Redesigning an antibody against ecarpholin S

Our target was ecarpholin S, a basic phospholipase A2 homolog from Echis carinatus: SVVELGKMIIQETGKSPFPSYTSYGCFCGGGERGPPLDATDRCCLAHSCCYDTLPDCSPKTDRYKYKRENGEIICENSTSCKKRICECDKAVAVCLRKNLNTYNKKYTYYPNFWCKGDIEKC

We began with this antibody Fv, numbered sequentially along each chain, with H: marking heavy-chain residues, L: light-chain residues and no prefix the target's: VH: QVQLVQSGAEVKKPGSSVKVSCKASGGSFSDTIISWVRQAPGQGLEYLGWIVPIHGYAKYNEKFKGRVTITADKSTSTAYMELSSLRSEDTAVYYCARQPLDEDVSGEPGYYWGQGTMVTVSS VL: DVVMTQSPLSLPVTLGQPASISCRSSQSLDAKLAGTLLYWFQQRPGQSPRRLIYKFPDFNSGVPDRFSGSGSGTDFTLKISRVEAEDVGVYYCMQLKHFPYTFGQGTKLEIK

Predicted structure:
């Protein structure tokens, strides 16, 4: 759920998801038109695409469990939806961490109509 | 310490304009979001709009369309809110508030408010 | 606009007793990547508002641990486990998902 995702992002990046990632670039926060502005924005596009593979799951509300072993997130869940949601969330949290060095505050609160590319396809 | 200092109280006649300033000190200015909120006497809070100085985009509550202008001057670390065509129902305390564009969980999370500026509209 | 409805609007409480404030939104405040986009503010008499608790997953440092928040979607609760004299004031919830951002009507907490 959004609770586990938010905790993962904090643990990986040290940033609060709001405001740091909720309106970042073209895809962090729910935009559809590209191009993604930077590597951080590409993380969010990939996450949206990951959730799109789960049309019968409820990623925002379905709670799952995970643990850490030597810093790595381990998604151990009994249902397919919980495990697949956890893996999508793990992927974006790790991606955001890897790209902190290029995080740019000028892309925060970015108006969606500034994103003038085509609708991005997964 | 982050501080937001607003301009002093104003008494205005209906139909005139008011411009309230909000000067930031003790922190970064251009990489924040500056919000404007008002509170009529004895009433709740009402959001006017925001500006992000680093890219200059401002967004306005449609209720105030055409009457409110929000600007920022990065060189003086000062934001402004101008409200035109004043009416008696615009009598309120006007607050600016500041939040970082990215927020570090190890620091004091910011939504810092200025002291408020009383604007009284009377004939 | 998203309507934020607080209850109760007036909350007299005996010192040391618990208090609970409800906030309901007309639309879900759950957001991708961010959890729930809701803040709680306290406005002490004669002062500017200050942020107390922002929504999951994080609460502000410096807020006493007798304050807690819960909820998701459209229903949210701010709780004070033991009310102290310094807690007097008006409490507002604020949603930040749908512009224009909107506040609840406020709940006036008083010591009876």
């Amino acid at each position: 759920s959004v609770v586990e995702l938010g905790k993962m992002i904090i643990q990986e990046t040290g940033k609060s998801p709001f405001p740091s990632y909720t309106s970042y670039g073209c895809f962090c926060g729910g935009g559809e038109r590209g191009p993604p502005l930077d590597a951080t924005d590409r993380c969010c596009l990939a996450h949206s695409c990951c959730y799109d593979t789960l049309p019968d799951c409820s990623p925002k509300t379905d709670r799952y469990k995970y643990k850490r072993e030597n810093g790595e997130i381990i998604c151990e869940n009994s249902t397919s939806c919980k495990k697949r949601i956890c893996e999508c969330d793990k992927a974006v949290a790790v991606c955001l961490r890897k790209n902190l060095n290029t995080y740019n505050k000028k892309y925060t609160y970015y108006p969606n109509f500034w994103c003038k590319g085509d609708i991005e396809k997964c | 310490q982050v501080q937001l200092v607003q301009s002093g109280a104003e008494v205005k006649k209906p139909g005139s304009s008011v411009k309230v300033s909000c000067k930031a000190s003790g922190g970064s200015f251009s990489d924040t979001i500056i919000s404007w909120v008002r509170q009529a006497p004895g009433q709740g809070l009402e959001y006017l709009g925001w500006i992000v100085p680093i890219h200059g985009y401002a967004k306005y509550n449609e209720k105030f369309k055409g009457r409110v202008t929000i600007t920022a001057d990065k060189s003086t670390s000062t934001a402004y809110m101008e409200l035109s065509s004043l009416r008696s129902e615009d009598t309120a305390v006007y607050y600016c508030a500041r939040q970082p564009l990215d927020e570090d969980v190890s620091g004091e999370p910011g939504y810092y408010w200025g002291q408020g500026t009383m604007v009284t509209v009377s004939s | 606009d998203v309507v934020m409805t607080q209850s109760p609007l007036s909350l007299p409480v005996t010192l040391g007793q618990p208090a609970s404030i409800s906030c309901r939104s007309s639309q879900s405040l759950d957001a991708k990547l961010a959890g729930t986009l809701l803040y709680w503010f306290q406005q002490r008499p004669g002062q500017s508002p200050r942020r107390l608790i922002y929504k999951f997953p994080d609460f502000n440092s410096g807020v006493p641990d007798r304050f807690s928040g819960s909820g998701s979607g459209t229903d949210f609760t701010l709780k004070i486990s033991r009310v102290e004299a310094e807690d007097v004031g008006v409490y507002y919830c604020m949603q930040l998902k749908h512009f224009p951002y909107t506040f609840g009507q406020g709940t006036k907490l008083e010591i009876k």

Every structure and binding effect described here was computed rather than measured.

The first mutant was H:Q99F + H:E103W + L:P57E, and its predicted complex appeared far less stable than that of the starting antibody, our initial working design. H:Gln99 and H:Glu103 had rested against the target's Pro19, with the backbone of H:Glu103 hydrogen-bonded to Ser16 and Ser20, while L:Pro57 lay against Ile10. The mutant could not be placed reliably on the target. The new aromatic rings may have crowded the loop around Pro19, but no single swap could be blamed.

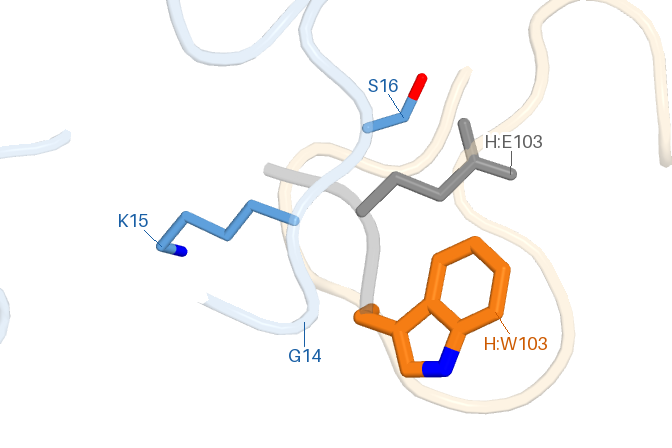
H:E103W near Gly14, Lys15 and Ser16, with the old binder laid onto the new pose, the old side chain gray, the new one orange and target residues blue. Throughout, dashed lines are the polar contacts of just the one model drawn; the discussion ignores those that don't recur across predictions.

Next came H:Y57D + L:A31W + L:A34V, which showed a large loss of predicted affinity compared with the working design. H:Tyr57 had covered Pro111, Phe113 and Trp114, a hydrophobic patch ill suited to a small, charged aspartate. L:Ala31 had grazed Val2, and L:Ala34 had fitted against Pro17 and Thr22, where extra bulk might have been unwelcome. Again there was no trustworthy pose against which to check these ideas.

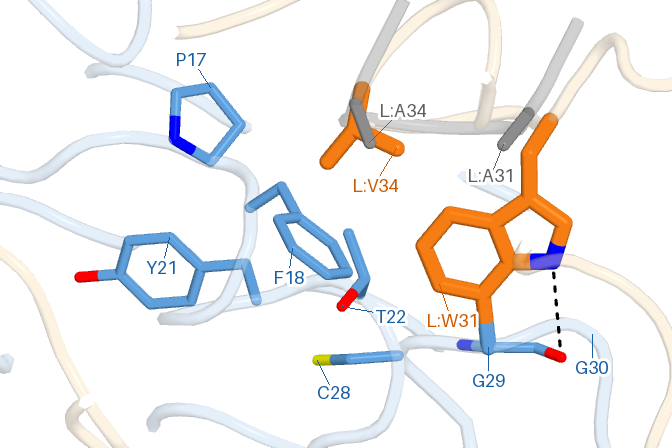
L:A31W + L:A34V among target residues including Pro17, Phe18, Tyr21 and Thr22.

With H:D102E + L:T36S + L:L37I, predicted binding went up. H:Glu102 kept the aspartate's salt bridges to Lys15 and Lys105, on a side chain one carbon longer. L:Ile37 stayed on Phe18 and also reached Thr22, while position L:36 made no lasting contact before or after. Longer reach or different branching may have helped, though this mutant could not separate them. All three swaps entered the working design.

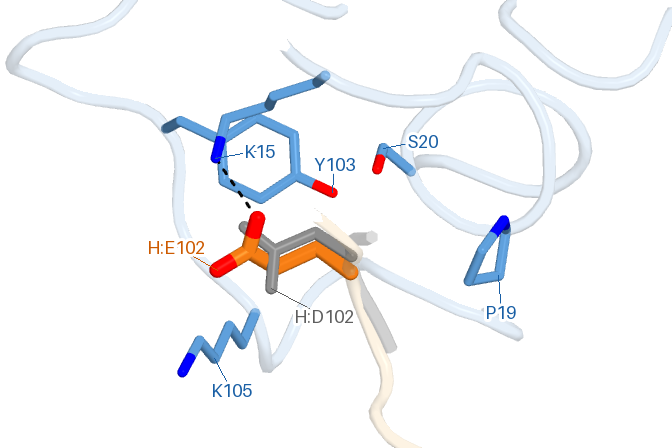
H:D102E with Lys15, Ser20, Tyr103 and Lys105.

Carrying H:I54Q, the modelled complex appeared less stable than the working design. The isoleucine had leaned on Lys106, whereas the glutamine found no steady partner. Nearby, H:Trp50 and H:Val52 let go of Tyr109, and H:His55 lost its hydrogen bond to the Thr108 backbone. Lysine has a long hydrocarbon stem, which may be why a nonpolar neighbour suited it better. H:Ile54 stayed.

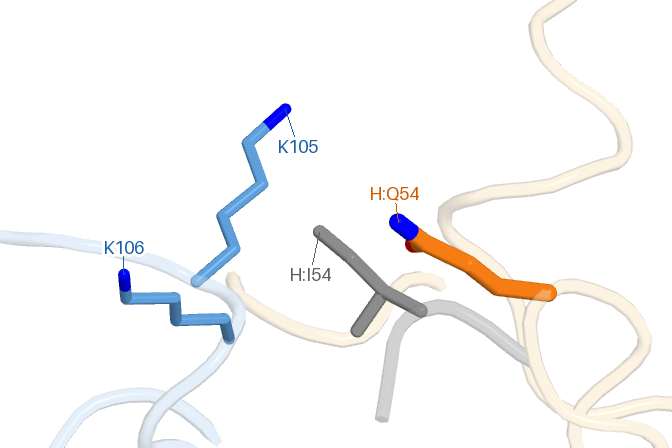
H:I54Q beside Lys105 and Lys106.

Compared with the working design, the L:A31Y mutant showed a slight gain in predicted affinity. The alanine had only brushed Val2 and Thr22, but the tyrosine settled against Phe18 and Thr22. L:Ile37 gave up its own contact with Thr22, so the ring partly replaced existing packing, perhaps explaining why the gain was small. The tyrosine was carried forward.

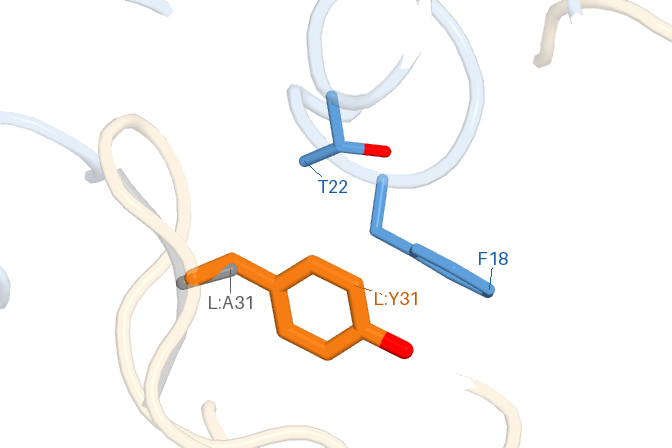
L:A31Y beside Phe18 and Thr22.

When H:D31Q was made, computed binding went down slightly. The aspartate had formed a salt bridge with Lys105. The glutamine still lay against that lysine and hydrogen-bonded to it, but offered no negative charge. Trading an ion pair for a neutral hydrogen bond plausibly accounted for the small cost, and the aspartate remained.

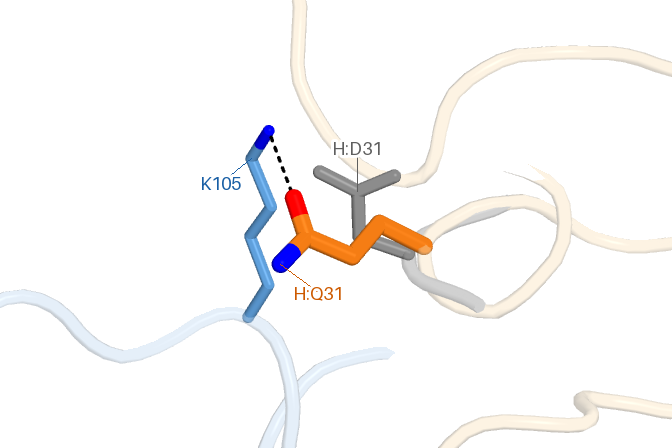
H:D31Q beside Lys105.

With H:I33L in place, the predicted complex appeared more stable than the working design. Both isomers sat against Tyr109, and elsewhere H:Val105 lost touch with Lys15, so the contacts did not explain the gain. Leucine branches one carbon farther from the backbone and may simply have fitted the ring more comfortably. It joined the working design.

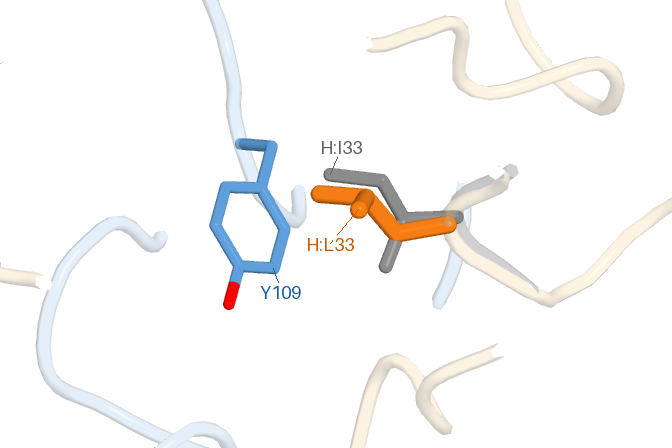
H:I33L beside Tyr109.

The mutant H:E102D + L:Y31A + L:I37L, which restored three starting residues, showed a loss of predicted affinity relative to the working design. H:Asp102 still paired with Lys15 and Lys105, and L:Leu37 still met Phe18. The clearest local difference was at L:31, where packing against Phe18 and Thr22 gave way to a glancing touch on Val2. That probably contributed, although the swaps were not separated here. None was kept.

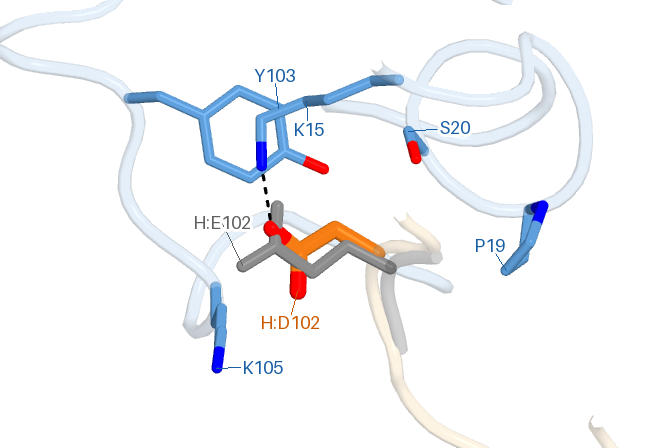
H:E102D with Lys15, Pro19, Ser20, Tyr103 and Lys105.

When H:E102D was made alone, predicted binding probably went down. This time the aspartate held Lys15 but lost Lys105, and in the light chain L:Tyr31 slipped off Phe18. The shorter acid may have spanned the lysines less easily, though it had managed in earlier models. The working design kept its glutamate.

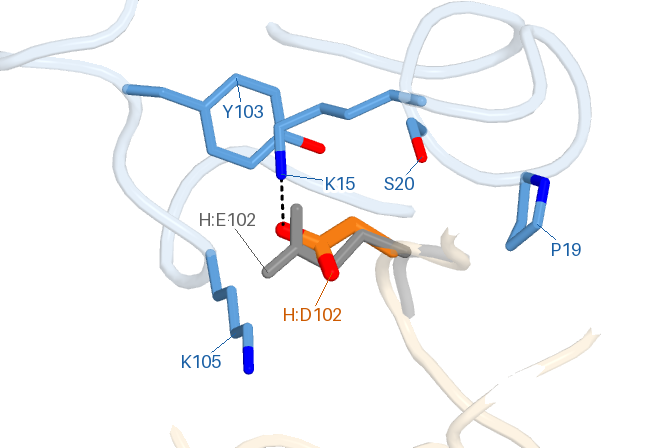
H:E102D shown with Lys15, Ser20, Tyr103 and Lys105.

Carrying L:D30W, the computed complex looked less stable than the working design. The aspartate had no regular partner on the target, and the tryptophan gained packing against Val2 and Val3. However, L:Lys32 lost its hydrogen bond to Ser48, L:Leu33 left Cys28, and H:Val105 no longer packed against Gly14. The large ring seemed to win its contacts at the expense of others, and it was dropped.

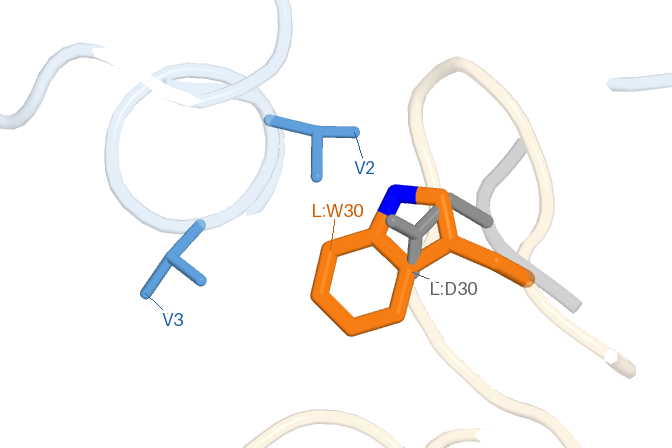
L:D30W beside Val2 and Val3.

Against the working design, H:L101M showed a probable loss of predicted affinity. The leucine had nestled among Lys105, Thr108 and Tyr109. The methionine kept only Thr108, through packing and a backbone hydrogen bond, and H:Trp50 and H:Val52 also came away from Tyr109. A branched side chain may have supported this cluster better than a flexible, linear one. The leucine stayed.

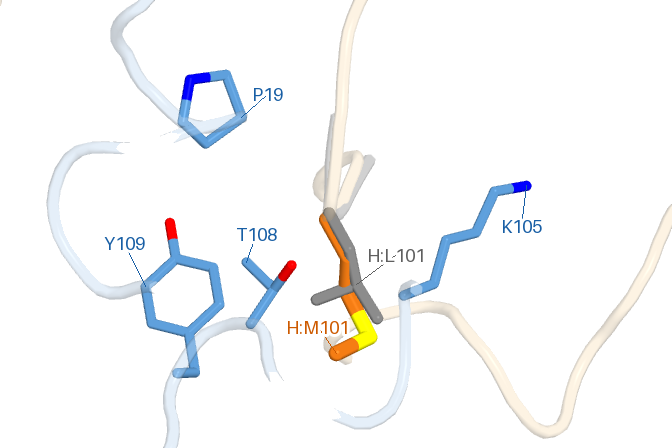
H:L101M with Pro19, Lys105, Thr108 and Tyr109.

With H:E102F, modelled binding probably fell. The phenylalanine lay against Lys15, Ser20, Leu100, Tyr103 and Lys105, but could not form the glutamate's salt bridges. Farther off, L:Tyr31 lost Phe18 and L:Leu33 lost Ile9. Either the missing charge or the bulk of the ring could have been responsible, and the swap was not retained.

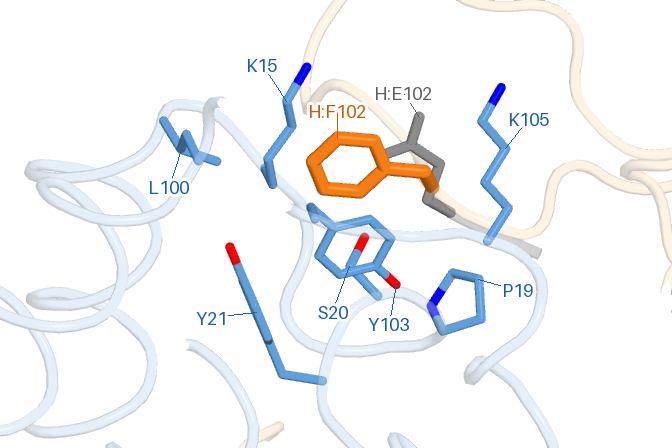
H:E102F among target residues including Lys15, Ser20, Leu100, Tyr103 and Lys105.

Carrying L:Y31G + L:F56V + L:Y101R, the predicted complex appeared slightly more stable than the working design. L:Gly31 surrendered the packing on Phe18 and Thr22 and merely skimmed Val2, and L:Val56 lost the phenylalanine's hold on Gly6 and Ile10. In exchange, L:Arg101 hydrogen-bonded to Tyr109, which the old tyrosine had scarcely reached. L:Lys55 also gained a hydrogen bond to Ser16, while L:Lys32 lost its bond to Ser48. The new polar contacts may have outweighed the losses, but the credit belonged to the set, which became part of the working design.

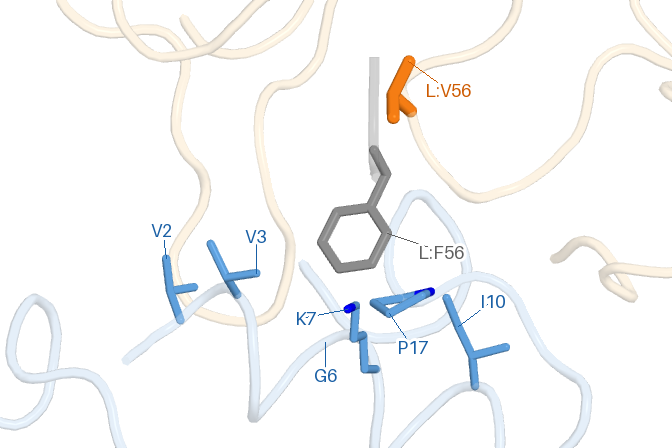
L:F56V near Val2, Val3, Gly6 and Ile10.

The H:Q99G + H:E102W + H:V105L mutant showed a large loss of predicted affinity beside this working design. H:Gln99 had been hydrogen-bonded to Tyr109, H:Glu102 had bridged Lys15 and Lys105, and H:Val105 had fitted against Ile10, Lys15 and Ser16. No dependable pose emerged for the mutant. A flexible glycine and two bulkier side chains in the third heavy-chain binding loop may have disrupted its shape. All three swaps were discarded.

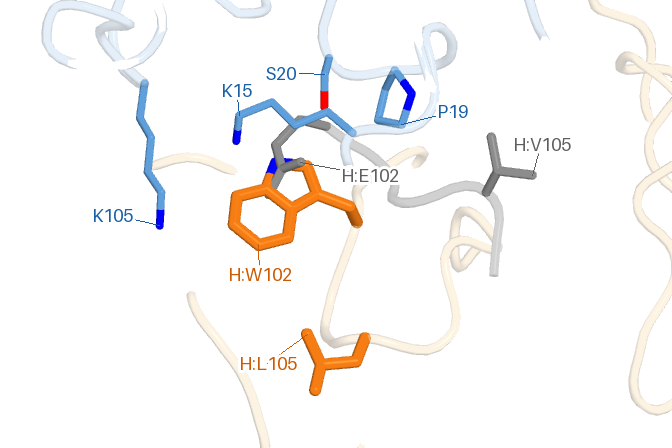
H:E102W + H:V105L near Lys15, Pro19, Ser20 and Lys105, with the old binder laid onto the new pose.

When H:E102V was made, predicted binding stayed about where it was. Valine gave up the salt bridges but packed against Lys15, Tyr103 and Lys105, and H:Asp104 picked up packing on Lys15. A charge at H:102 therefore did not seem essential, which suggested that phenylalanine's difficulty had been at least partly its size. With no gain, the glutamate stayed.

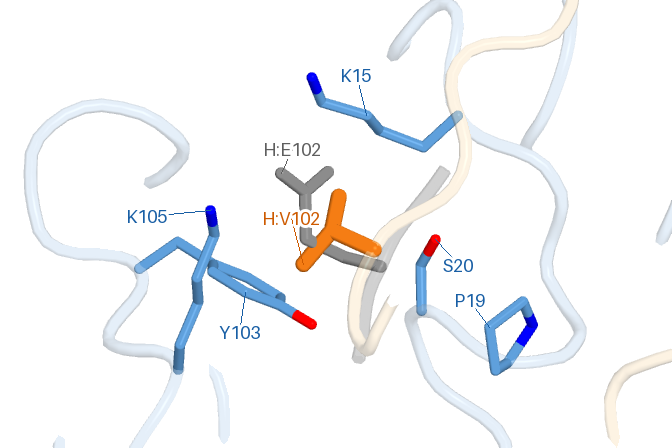
H:E102V with Lys15, Ser20, Tyr103 and Lys105.

Carrying H:L33I + H:E102D + L:K97L, the modelled complex appeared about as stable as the working design. H:Ile33 still met Tyr109 and H:Asp102 kept the salt bridges, though H:Gln99 lost its bond to Tyr109. Neither residue at L:97 made steady contact. Earlier single swaps had favoured H:Leu33 and probably H:Glu102, so L:K97L may have offset a cost. That lysine had sat near the like-charged Lys60 in the starting model, but its removal was never tested alone. The working design was unchanged.

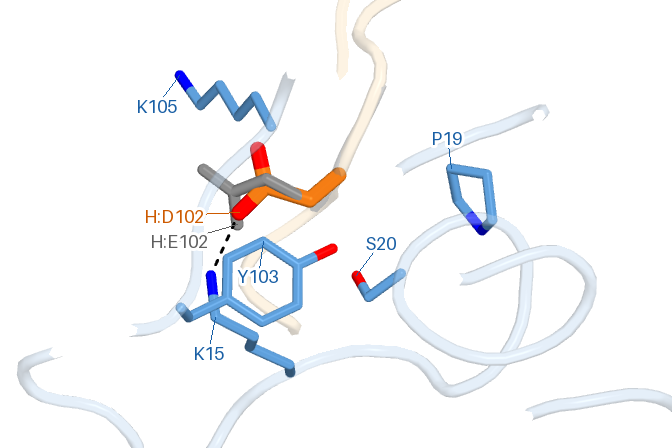
H:E102D near Lys15, Pro19, Ser20, Tyr103 and Lys105.

In comparison with the working design, H:W50I + H:D104E + H:V105L showed a loss of computed affinity. H:Ile50 fell short of Tyr109, where the tryptophan had rested, and H:Val52 and L:Arg101 lost that tyrosine too. H:Glu104 preserved the salt bridge to Lys15. H:Leu105 kept Ile10 and the backbone hydrogen bond to Gly14, but not the packing on Lys15 and Ser16. Uncovering Tyr109 was a plausible cause, though not an isolated one, and these swaps were left behind.

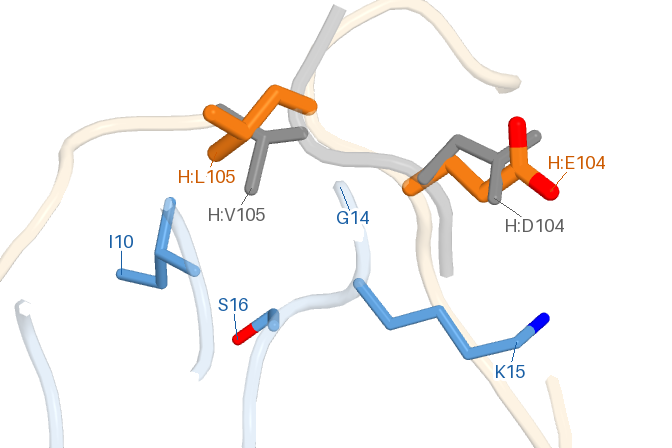
H:D104E + H:V105L with Ile10, Gly14, Lys15 and Ser16.

With H:E102D + L:G31A + L:I37L, predicted binding went down. The swapped residues' own contacts did not explain it: H:102 still bridged the lysines, L:31 still grazed Val2, and L:37 still touched Phe18. Elsewhere, despite some new packing, H:His55 lost its hydrogen bond to the Tyr109 backbone, L:Leu33 left Ile9 and L:Tyr39 left Phe18, hinting at a shift in how the antibody sat. The working design stood.

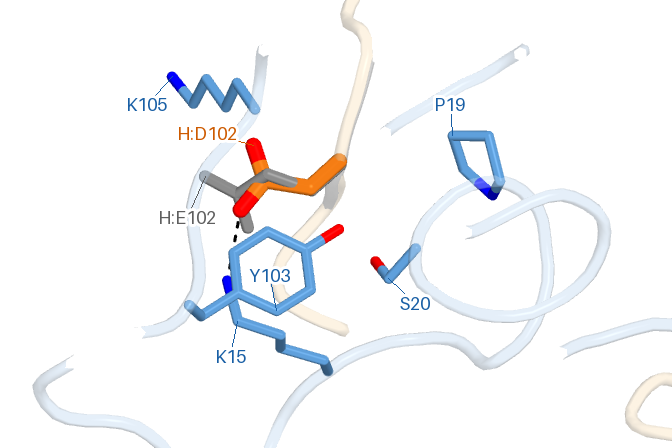
H:E102D alongside Lys15, Ser20, Tyr103 and Lys105.

The best design overall thus carried H:I33L + H:D102E + L:A31G + L:T36S + L:L37I + L:F56V + L:Y101R. It had a confidently modelled interface and was predicted to bind far better than the starting antibody.

Its sequence was: VH: QVQLVQSGAEVKKPGSSVKVSCKASGGSFSDTLISWVRQAPGQGLEYLGWIVPIHGYAKYNEKFKGRVTITADKSTSTAYMELSSLRSEDTAVYYCARQPLEEDVSGEPGYYWGQGTMVTVSS VL: DVVMTQSPLSLPVTLGQPASISCRSSQSLDGKLAGSILYWFQQRPGQSPRRLIYKVPDFNSGVPDRFSGSGSGTDFTLKISRVEAEDVGVYYCMQLKHFPRTFGQGTKLEIK

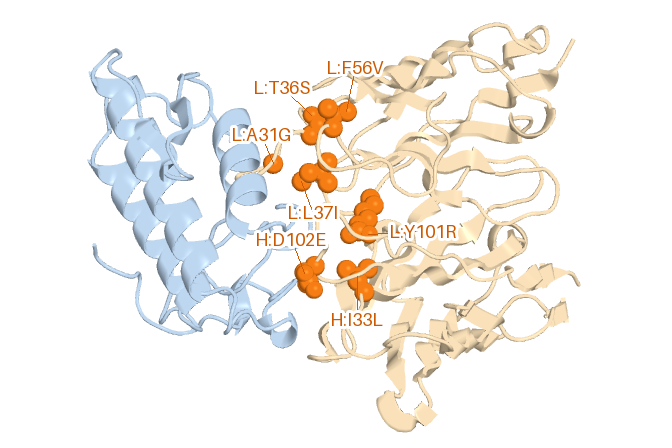
The whole final complex, with the target pale blue, the binder pale orange and the side chains that differ from the start as orange spheres.

So what did this target want from a binder? The predictions favoured a close enclosure of Tyr109, with leucines at H:33 and H:101, tryptophan at H:50 and valine at H:52, and hydrogen bonds from H:Gln99 and L:Arg101. Beside it, they favoured a nonpolar H:Ile54 against Lys105 and Lys106. The best model also kept H:His55 bonded to the target backbone and the aromatic H:Tyr57 over Pro111, Phe113 and Trp114.

Around Lys15 and Lys105, the favoured design placed acids at H:31, H:102 and H:104. At H:102, glutamate probably did better than aspartate or phenylalanine, yet compact valine did about as well, so fit appeared to matter alongside charge. H:Glu103 and H:Val105 held the loop from Gly14 to Ser20 through backbone hydrogen bonds. The light chain supplied hydrophobic cover, with L:Ile37, L:Tyr39 and L:Leu96 around Phe18 and L:Leu33 against Leu5 and Ile9.

The predictions argued against glutamine at H:54, tryptophan at L:30, probably methionine at H:101 and, mildly, glutamine at H:31. The largest predicted losses all came from triple swaps that put a tryptophan into the third heavy-chain loop or the first light-chain loop. On the whole, they favoured modest changes of shape that preserved the surrounding contacts over added bulk that displaced them.